Edits to a minibinder against methylated-DNA--protein-cysteine methyltransferase

The target is methylated-DNA--protein-cysteine methyltransferase from Pseudomonadota.

Target sequence: MKHSPNTLRSRYHSRLGSMTLAASNSQLVGVWFDGQKHQPDPGAWPTSSSDPILQACAEQLDEYFGGARSRFDLPLQLDLGTAFQQQVWRALLSIPSGTTVSYRKLSQGIGKPLAVRAVASAVGRNPFSILVPCHRVLGSDGSLTGYAGGLDRKRELLLHEDALKQ

Starting binder sequence: MIVELKVYMLSYIELENGVRVIFYGIDPEGRERRVVVRLPESKFEEIERLGKELARRPFKKDPIQLKIEVEN

Here is the predicted structure of the unmutated complex.
Amino acid sequence: MKHSPNTLRSRYHSRLGSMTLAASNSQLVGVWFDGQKHQPDPGAWPTSSSDPILQACAEQLDEYFGGARSRFDLPLQLDLGTAFQQQVWRALLSIPSGTTVSYRKLSQGIGKPLAVRAVASAVGRNPFSILVPCHRVLGSDGSLTGYAGGLDRKRELLLHEDALKQ
Amino acid sequence: MIVELKVYMLSYIELENGVRVIFYGIDPEGRERRVVVRLPESKFEEIERLGKELARRPFKKDPIQLKIEVEN
Repeated sequence: MKHSPNTLRSRYHSRLGSMTLAASNSQLVGVWFDGQKHQPDPGAWPTSSSDPILQACAEQLDEYFGGARSRFDLPLQLDLGTAFQQQVWRALLSIPSGTTVSYRKLSQGIGKPLAVRAVASAVGRNPFSILVPCHRVLGSDGSLTGYAGGLDRKRELLLHEDALKQ
Repeated sequence: MIVELKVYMLSYIELENGVRVIFYGIDPEGRERRVVVRLPESKFEEIERLGKELARRPFKKDPIQLKIEVEN
């Protein structure tokens, strides 16, 4: 993905670790756990403590981790991905908190039942951790399988959302 | 003023000259509450340690009693 030269960042410290939030042109362009797979090099992105989109993102993450929010209302720049990636990421947005779907069901839901491996790859390249809920996608047997932020974080997010049986 | 809170979670954002912290907890009247404070950079290590300790505990169980100074 290629990011605008006027991208701004902030660092948000959650109970699951530090995160980089990034915004450009009044849209979020990324939310990453620091050190996760596929996190871009932030390079020369200036930090901002005052950007309204970064502030709104941090506030909604505060509400999410505090248990008061299950859906995010933030402008996401999804067209950073390919058309296929965007289709997968939009489908992820429809998975409610407290629920999970299998990779197979996700693939069926976007009309590509034979493309499960390609769908899984697109799921793993989601640039918006938590906000686009790729952590809600499991193997058909209920296994966690993979997560760009690590399986411990995936498990904790699902427990927080009450999506795993205890 | 001082806010008494049984804190079970916190989050924070680094600022240019400090840190903004949100404490999540239960007040003396038993109500869930969030308290937002700005702390100087010198408190960063203490907040980081507290956040890690709270993260090791089961969510909302075993909170830590704090007296939080709120600037007003």

Every structure here is computed, and every effect comes from comparing predictions rather than from measurement.

1. Q: Give me a call on I13->A, in the binder's first strand: keep, cut, or indifferent? A: Cut; predicted binding worsens. The isoleucine rests against target Y12, whereas the alanine mutant cannot be placed on the target with confidence. A lone methyl group is probably too short to cover that aromatic ring. The starting design remains the parent sequence.

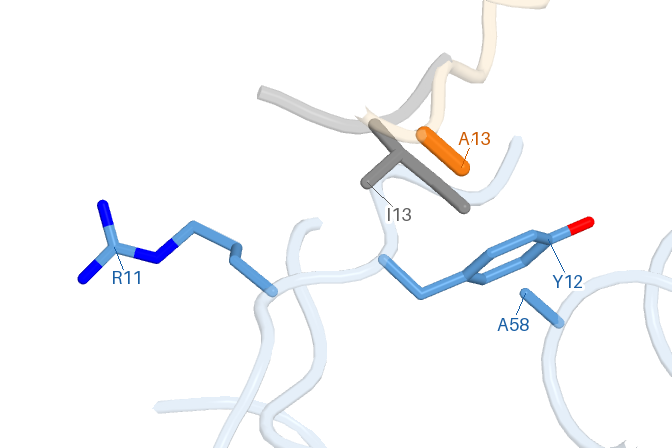
Binder edit I13->A with target R11, Y12 and A58, showing the old side chain in gray, the new one in orange and the target's residues in blue. Throughout, dashed lines are the polar contacts of just the one model drawn; the text follows the consensus of the predictions, so the two can differ.

2. Q: Suppose someone swaps in R34->Y, in the binder's third strand. Would that be an upgrade for binding? A: No, a predicted downgrade, so the parent sequence stands. The arginine only grazes target D62, yet with tyrosine there is no dependable model of the complex. So faint a contact explains little, though a broad, rigid ring may fit here less easily than a flexible chain.

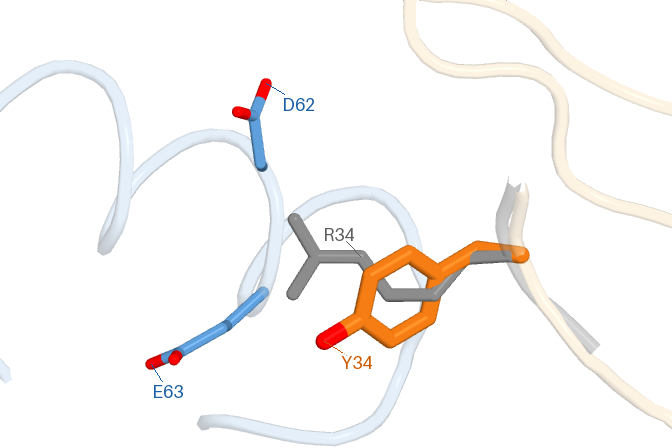
Binder edit R34->Y, with the mutant laid onto the parent sequence's pose, beside target D62 and E63.

3. Q: What verdict would you give F59->Q, in a binder loop, for binding the target? A: Unfavourable; computed binding goes down, and the edit is dropped. The phenylalanine lies against R15, in a target loop, while the glutamine mutant's docking is uncertain. An aromatic face suits arginine's flat, charged end and its hydrocarbon stem, and a flexible amide is probably a poor substitute.

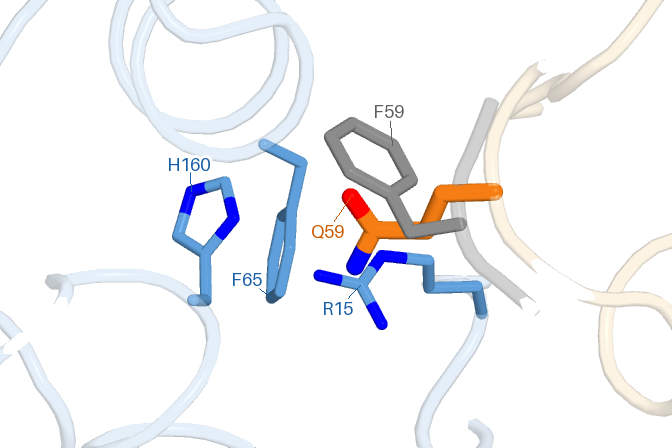
Binder edit F59->Q with target R15, F65 and H160.

4. Q: Does L10->F, in the binder's first strand, reduce its affinity for the target? A: Yes, it reduces the predicted affinity, so leucine stays. That leucine makes only glancing contact with target R15, and the mutant has no reliable bound arrangement. The larger ring may be hard to accommodate, but the contacts do not reveal a cause.

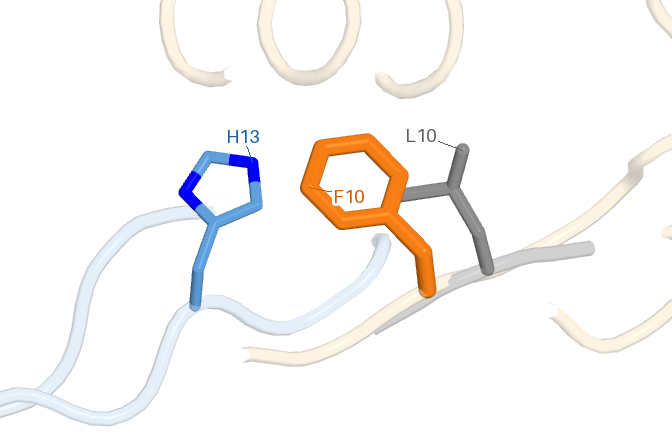
Binder edit L10->F with target H13.

5. Q: Is I13->Y, in the binder's first strand, likely to make it stickier toward the target? A: Yes, it is predicted to be stickier. Isoleucine leans on target Y12 alone. Tyrosine keeps that contact, reaches target S10 and A58, and hydrogen bonds to S10. Next door, binder E14 gains packing and a backbone-to-backbone hydrogen bond with target R11. A long ring with a polar tip seems well suited to spanning the target's strand and helix, and may help the two chains pair their strands. This mutant becomes the parent sequence.

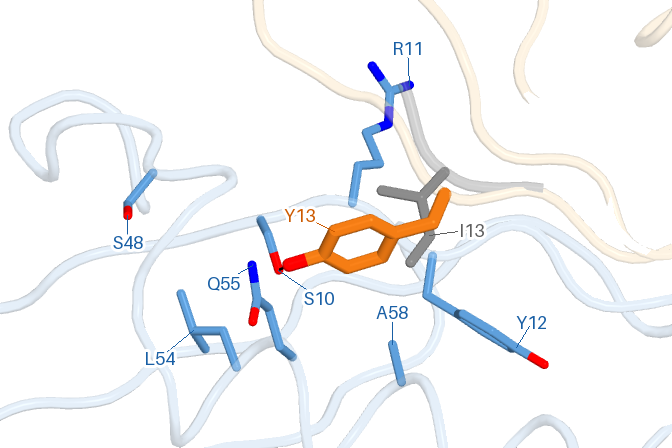
Binder edit I13->Y with target S10, R11, Y12, S48, L54, Q55 and A58.

6. Q: Give me a call on E14->F, in the binder's first strand: keep, cut, or indifferent? A: Cut; modelled binding worsens sharply. The glutamate pairs its backbone with target R11, lies against both R11 and H13, and hydrogen bonds to that histidine. With phenylalanine, the binder finds no convincing position. An acidic side chain plausibly suits these basic and polar neighbours much better than a bulky, uncharged ring.

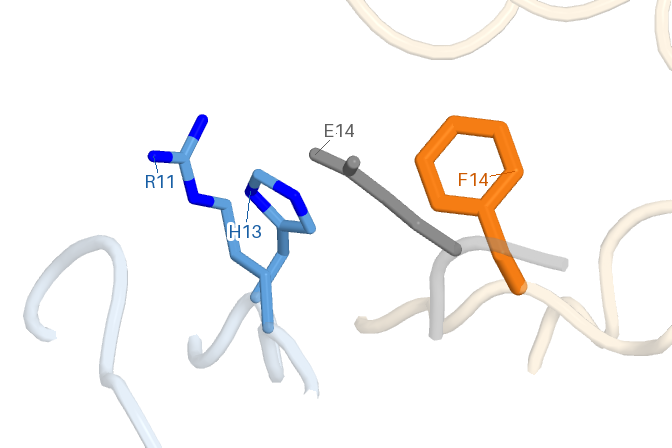
Binder edit E14->F with target R11 and H13.

7. Q: Suppose someone swaps in S11->A, in the binder's first strand. Would that be an upgrade? A: No, a large downgrade in predicted binding, and serine is retained. The serine sits against target Y12 and hydrogen bonds to target D62, while the mutant's placement is unreliable. Alanine lacks the hydroxyl and is probably too small to offer other contacts in exchange.

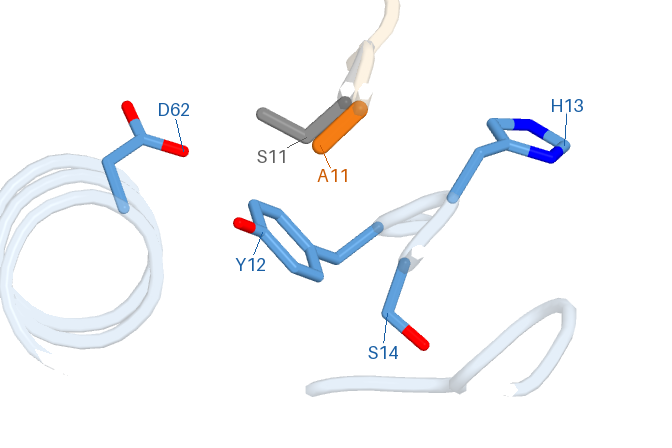
Binder edit S11->A with target Y12, H13, S14 and D62.

8. Q: What verdict would you give R34->M, in the binder's third strand? A: Strongly favourable; predicted binding goes up by a wide margin. Despite its positive charge, the arginine only skims the target's acidic D62 and E63, whereas methionine settles against D62. Elsewhere, binder S11 gains a hydrogen bond to target Y12, and binder Y13 now touches target S49 and hydrogen bonds to its backbone. A slim, pliable side chain may let the whole sheet seat more closely. The edit joins I13->Y in the parent sequence.

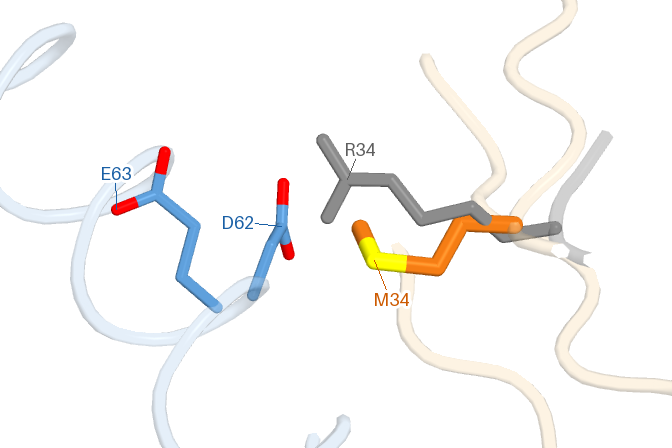
Binder edit R34->M with target D62 and E63.

9. Q: Does I22->A, in the binder's second strand, reduce its affinity for the target? A: No, it raises the computed affinity. Both side chains rest on target D62, so trimming the branched isoleucine preserves that contact, and binder Y13 gains one with target Q55. Less bulk here may give the target's helix room to lie against the binder's sheet. This edit is also carried into the parent sequence.

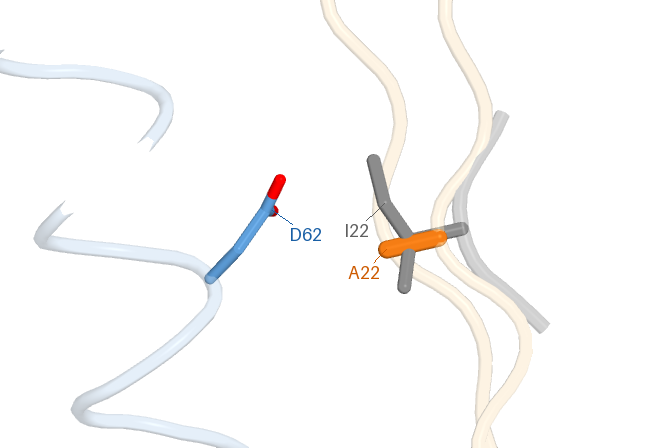
Binder edit I22->A with target D62.

10. Q: Is E16->N, in a binder loop, likely to make the binder stickier? A: No, binding is expected to stay about the same. Either residue uses its backbone to hydrogen bond with target S49, and asparagine adds a further hydrogen bond to that serine. The addition may simply replace a bond to water, bringing little net benefit. The parent sequence keeps glutamate.

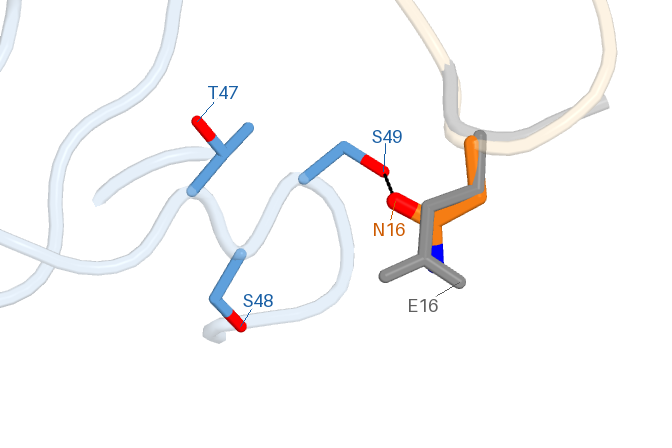
Binder edit E16->N with target T47, S48 and S49.

11. Q: Give me a call on A55->E, in the binder's helix: keep, cut, or indifferent? A: Indifferent; predicted binding is flat. Alanine hardly reaches target R15, while glutamate lies against it, and binder Y13 picks up a contact with target L21. The opposite charges form no salt bridge in the model, which may be why the extra reach counts for little. The edit is not carried forward.

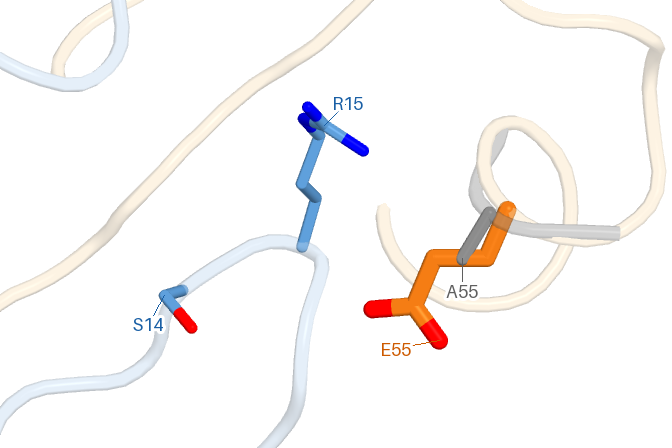
Binder edit A55->E with target S14 and R15.

12. Q: Suppose someone swaps in E14->D, in the binder's first strand. Would that be an upgrade for binding? A: No, the prediction is more of a wash. Aspartate preserves the backbone pairing with target R11 and the hydrogen bond to target H13. It gives up glutamate's packing against both, and binder Y12 loses a hydrogen bond to target H13. This suggests that the strand pairing and an acidic group matter more here than side-chain length. The parent sequence is unchanged.

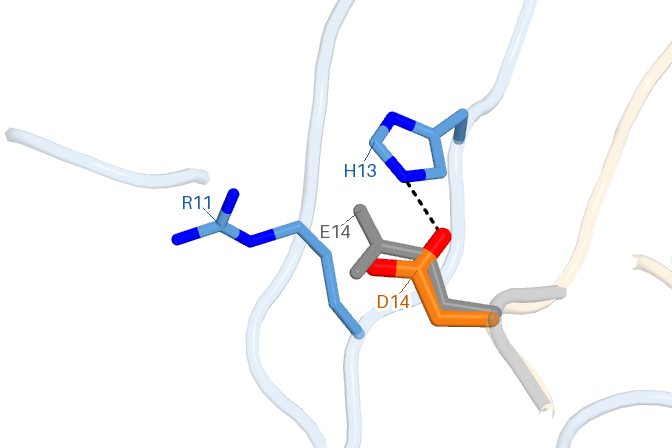
Binder edit E14->D with target R11 and H13.

13. Q: What verdict would you give A55->S, in the binder's helix? A: Neutral; computed binding holds level, and alanine stays. Serine, like alanine, only brushes target R15, and its hydroxyl finds no partner on the target. Since glutamate also makes little difference, this position probably lies at the tolerant rim of the interface.

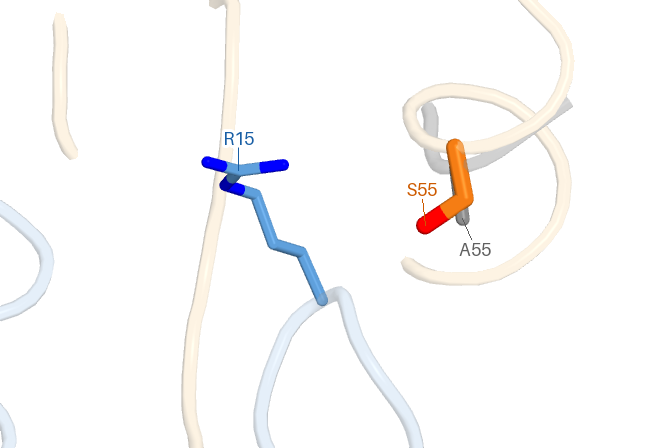
Binder edit A55->S with target R15.

14. Q: Does E16->H, in a binder loop, reduce affinity for the target? A: No, it leaves predicted affinity about as it is. Histidine keeps the backbone hydrogen bond to target S49, and binder Y13 gains a contact with target L21 without evident benefit. A bond made through the backbone can survive a change of side chain, which likely explains why glutamate, asparagine and histidine fare alike. The parent sequence stands.

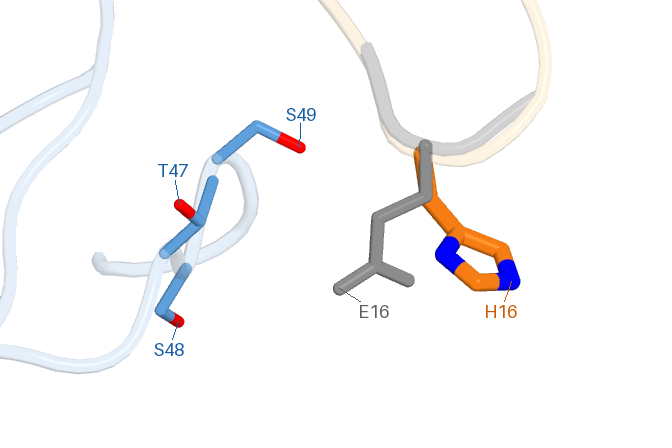
Binder edit E16->H with target T47, S48 and S49.

15. Q: Is E14->Y, in the binder's first strand, likely to make it stickier? A: No, it is predicted to be far less sticky, and the edit is dropped. Tyrosine still leans on target H13, but the hydrogen bond to it is gone, as are the packing and backbone pairing with target R11. Binder Y13 also loses its hold on target S49. Taken with the phenylalanine mutant, this suggests that an aromatic ring here disturbs the paired strands, and that a hydroxyl cannot stand in for the acid.

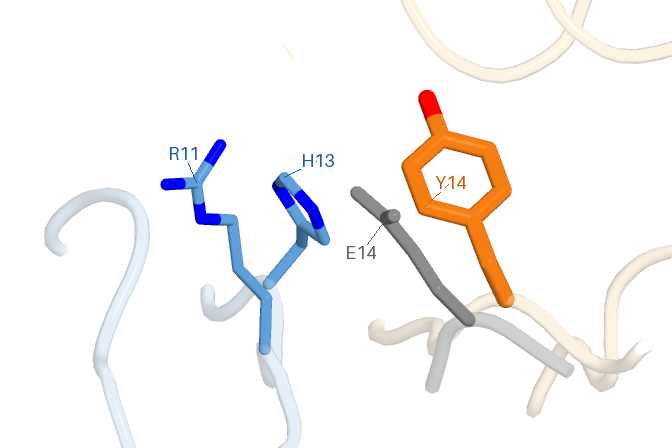
Binder edit E14->Y with target R11 and H13.

16. Q: Give me a call on L15->T, in the binder's first strand: keep, cut, or indifferent? A: Cut; modelled binding worsens. Both residues make only marginal contact with target S49. The change shows up at binder Y13, which loses its packing and hydrogen bond with target S10, along with its hydrogen bond to the backbone of target S49. Leucine may therefore help indirectly, by keeping the strand and that tyrosine in position.

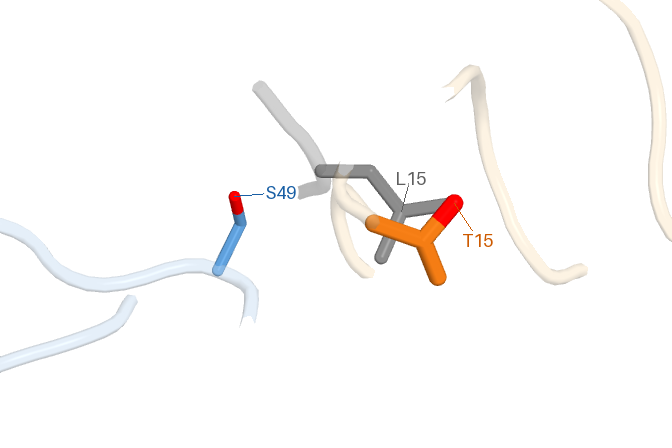
Binder edit L15->T with target S49.

17. Q: Suppose someone swaps in S11->L, in the binder's first strand. Would that be an upgrade? A: No, predicted binding comes out about even. Serine's hydrogen bonds to target Y12 and D62 give way to leucine's packing against target S14, D62 and F65, while binder Y24 and M34 stop pressing on target D62. The larger nonpolar side chain seems to repay the lost contacts in a way that alanine cannot. Serine stays in the parent sequence.

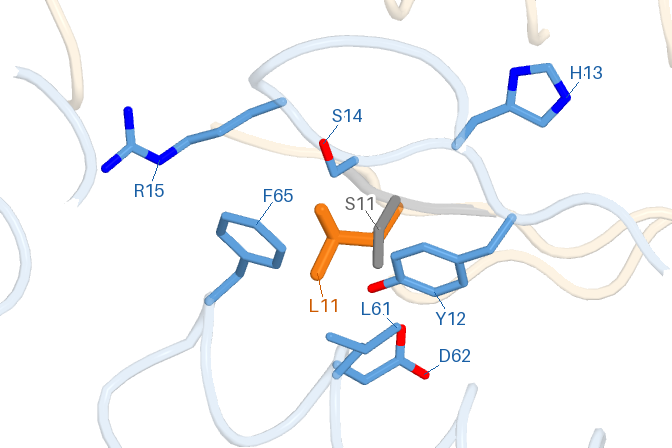
Binder edit S11->L with target Y12, H13, S14, R15, L61, D62 and F65.

18. Q: What verdict would you give Y13->S, in the binder's first strand? A: Very unfavourable; predicted binding falls steeply, so tyrosine stays. The tyrosine touches target S10, Y12, S49, Q55 and A58, and hydrogen bonds to S10 and the backbone of S49. Serine merely grazes target R11, Y12 and A58. Binder E14 also loses its backbone pairing with target R11 and its packing against target R11 and H13. A hydroxyl apparently does little here without the ring that fills the space and carries it to its partners.

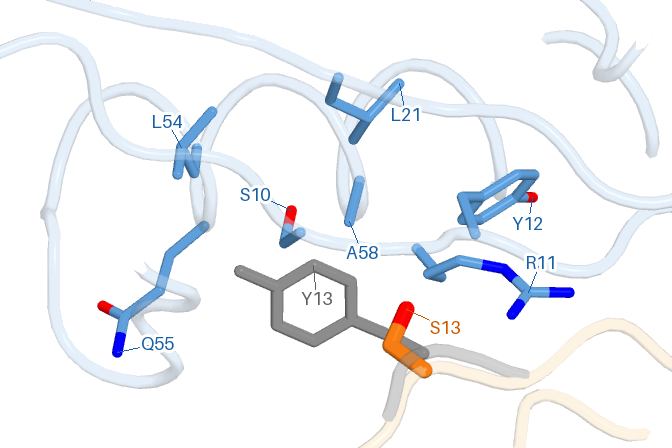
Binder edit Y13->S with target S10, R11, Y12, L21, L54, Q55 and A58.

19. Q: Does R20->Y, in the binder's second strand, reduce its affinity for the target? A: Yes, it greatly reduces the expected affinity, and the edit is dropped. The arginine forms a salt bridge with target D62, while the tyrosine mutant yields no trustworthy complex. A neutral ring cannot reproduce that charge pairing, which probably helps anchor the binder to the target's helix.

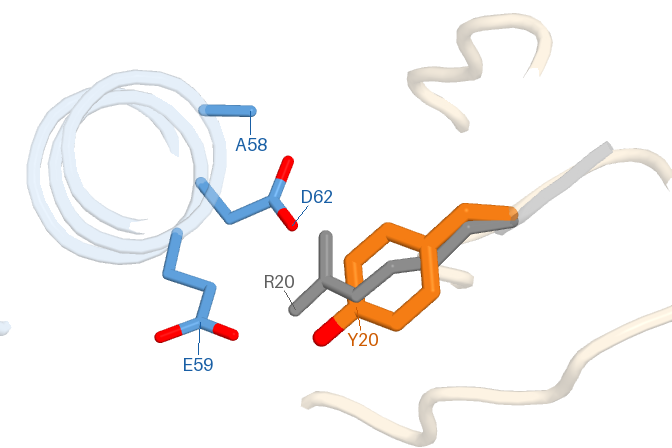
Binder edit R20->Y, with the mutant laid onto the parent sequence's pose, beside target A58, E59 and D62.

The best design overall is mutant 9, which carries I13->Y/I22->A/R34->M. Its predicted binding is far better than that of the starting design, and its interface is modelled with confidence.

Final binder sequence: MIVELKVYMLSYYELENGVRVAFYGIDPEGRERMVVVRLPESKFEEIERLGKELARRPFKKDPIQLKIEVEN

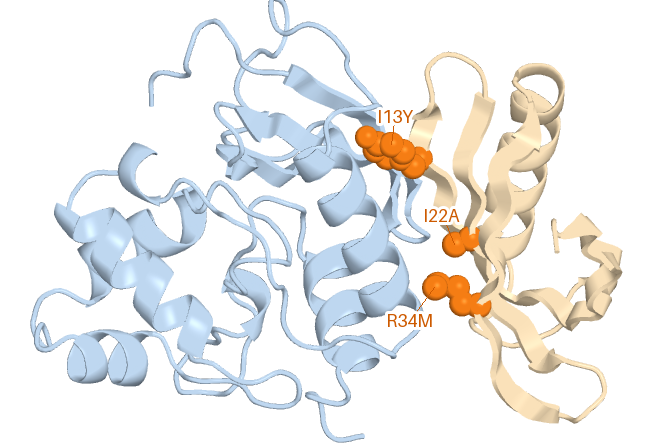
The whole final complex, with the target in pale blue, the binder in pale orange and the side chains that differ from the start as orange spheres.

Against this target, the predictions favour a binder whose first strand pairs with a target strand, through backbone hydrogen bonds from binder Y12 to target H13 and from binder E14 to target R11. Between these, binder position 13 does best with tyrosine, whose ring and hydroxyl reach the target's strand, helix and S49 loop. Binder position 14 favours an acid, either glutamate or aspartate. Position 11 accepts serine for hydrogen bonding or leucine for packing.

Around target D62, the predictions favour arginine at binder position 20 for the salt bridge, a small alanine at 22 and a flexible methionine at 34, with binder Y24 adding hydrogen bonds. Target R15 is covered by binder M9 and the aromatic F59. Binder M9, Y12 and Y24 are never varied, so their side-chain preferences remain open. Binder positions 16 and 55 tolerate the edits tried, and extra contacts there bring no clear predicted gain.

In the binder, the predictions argue against small residues at 13, alanine at 11, threonine at 15 and glutamine at 59. They also disfavour the aromatic rings tried at 10, 14, 20 and 34, most strongly at 14 and 20, where a charged side chain appears to be the better match for the target.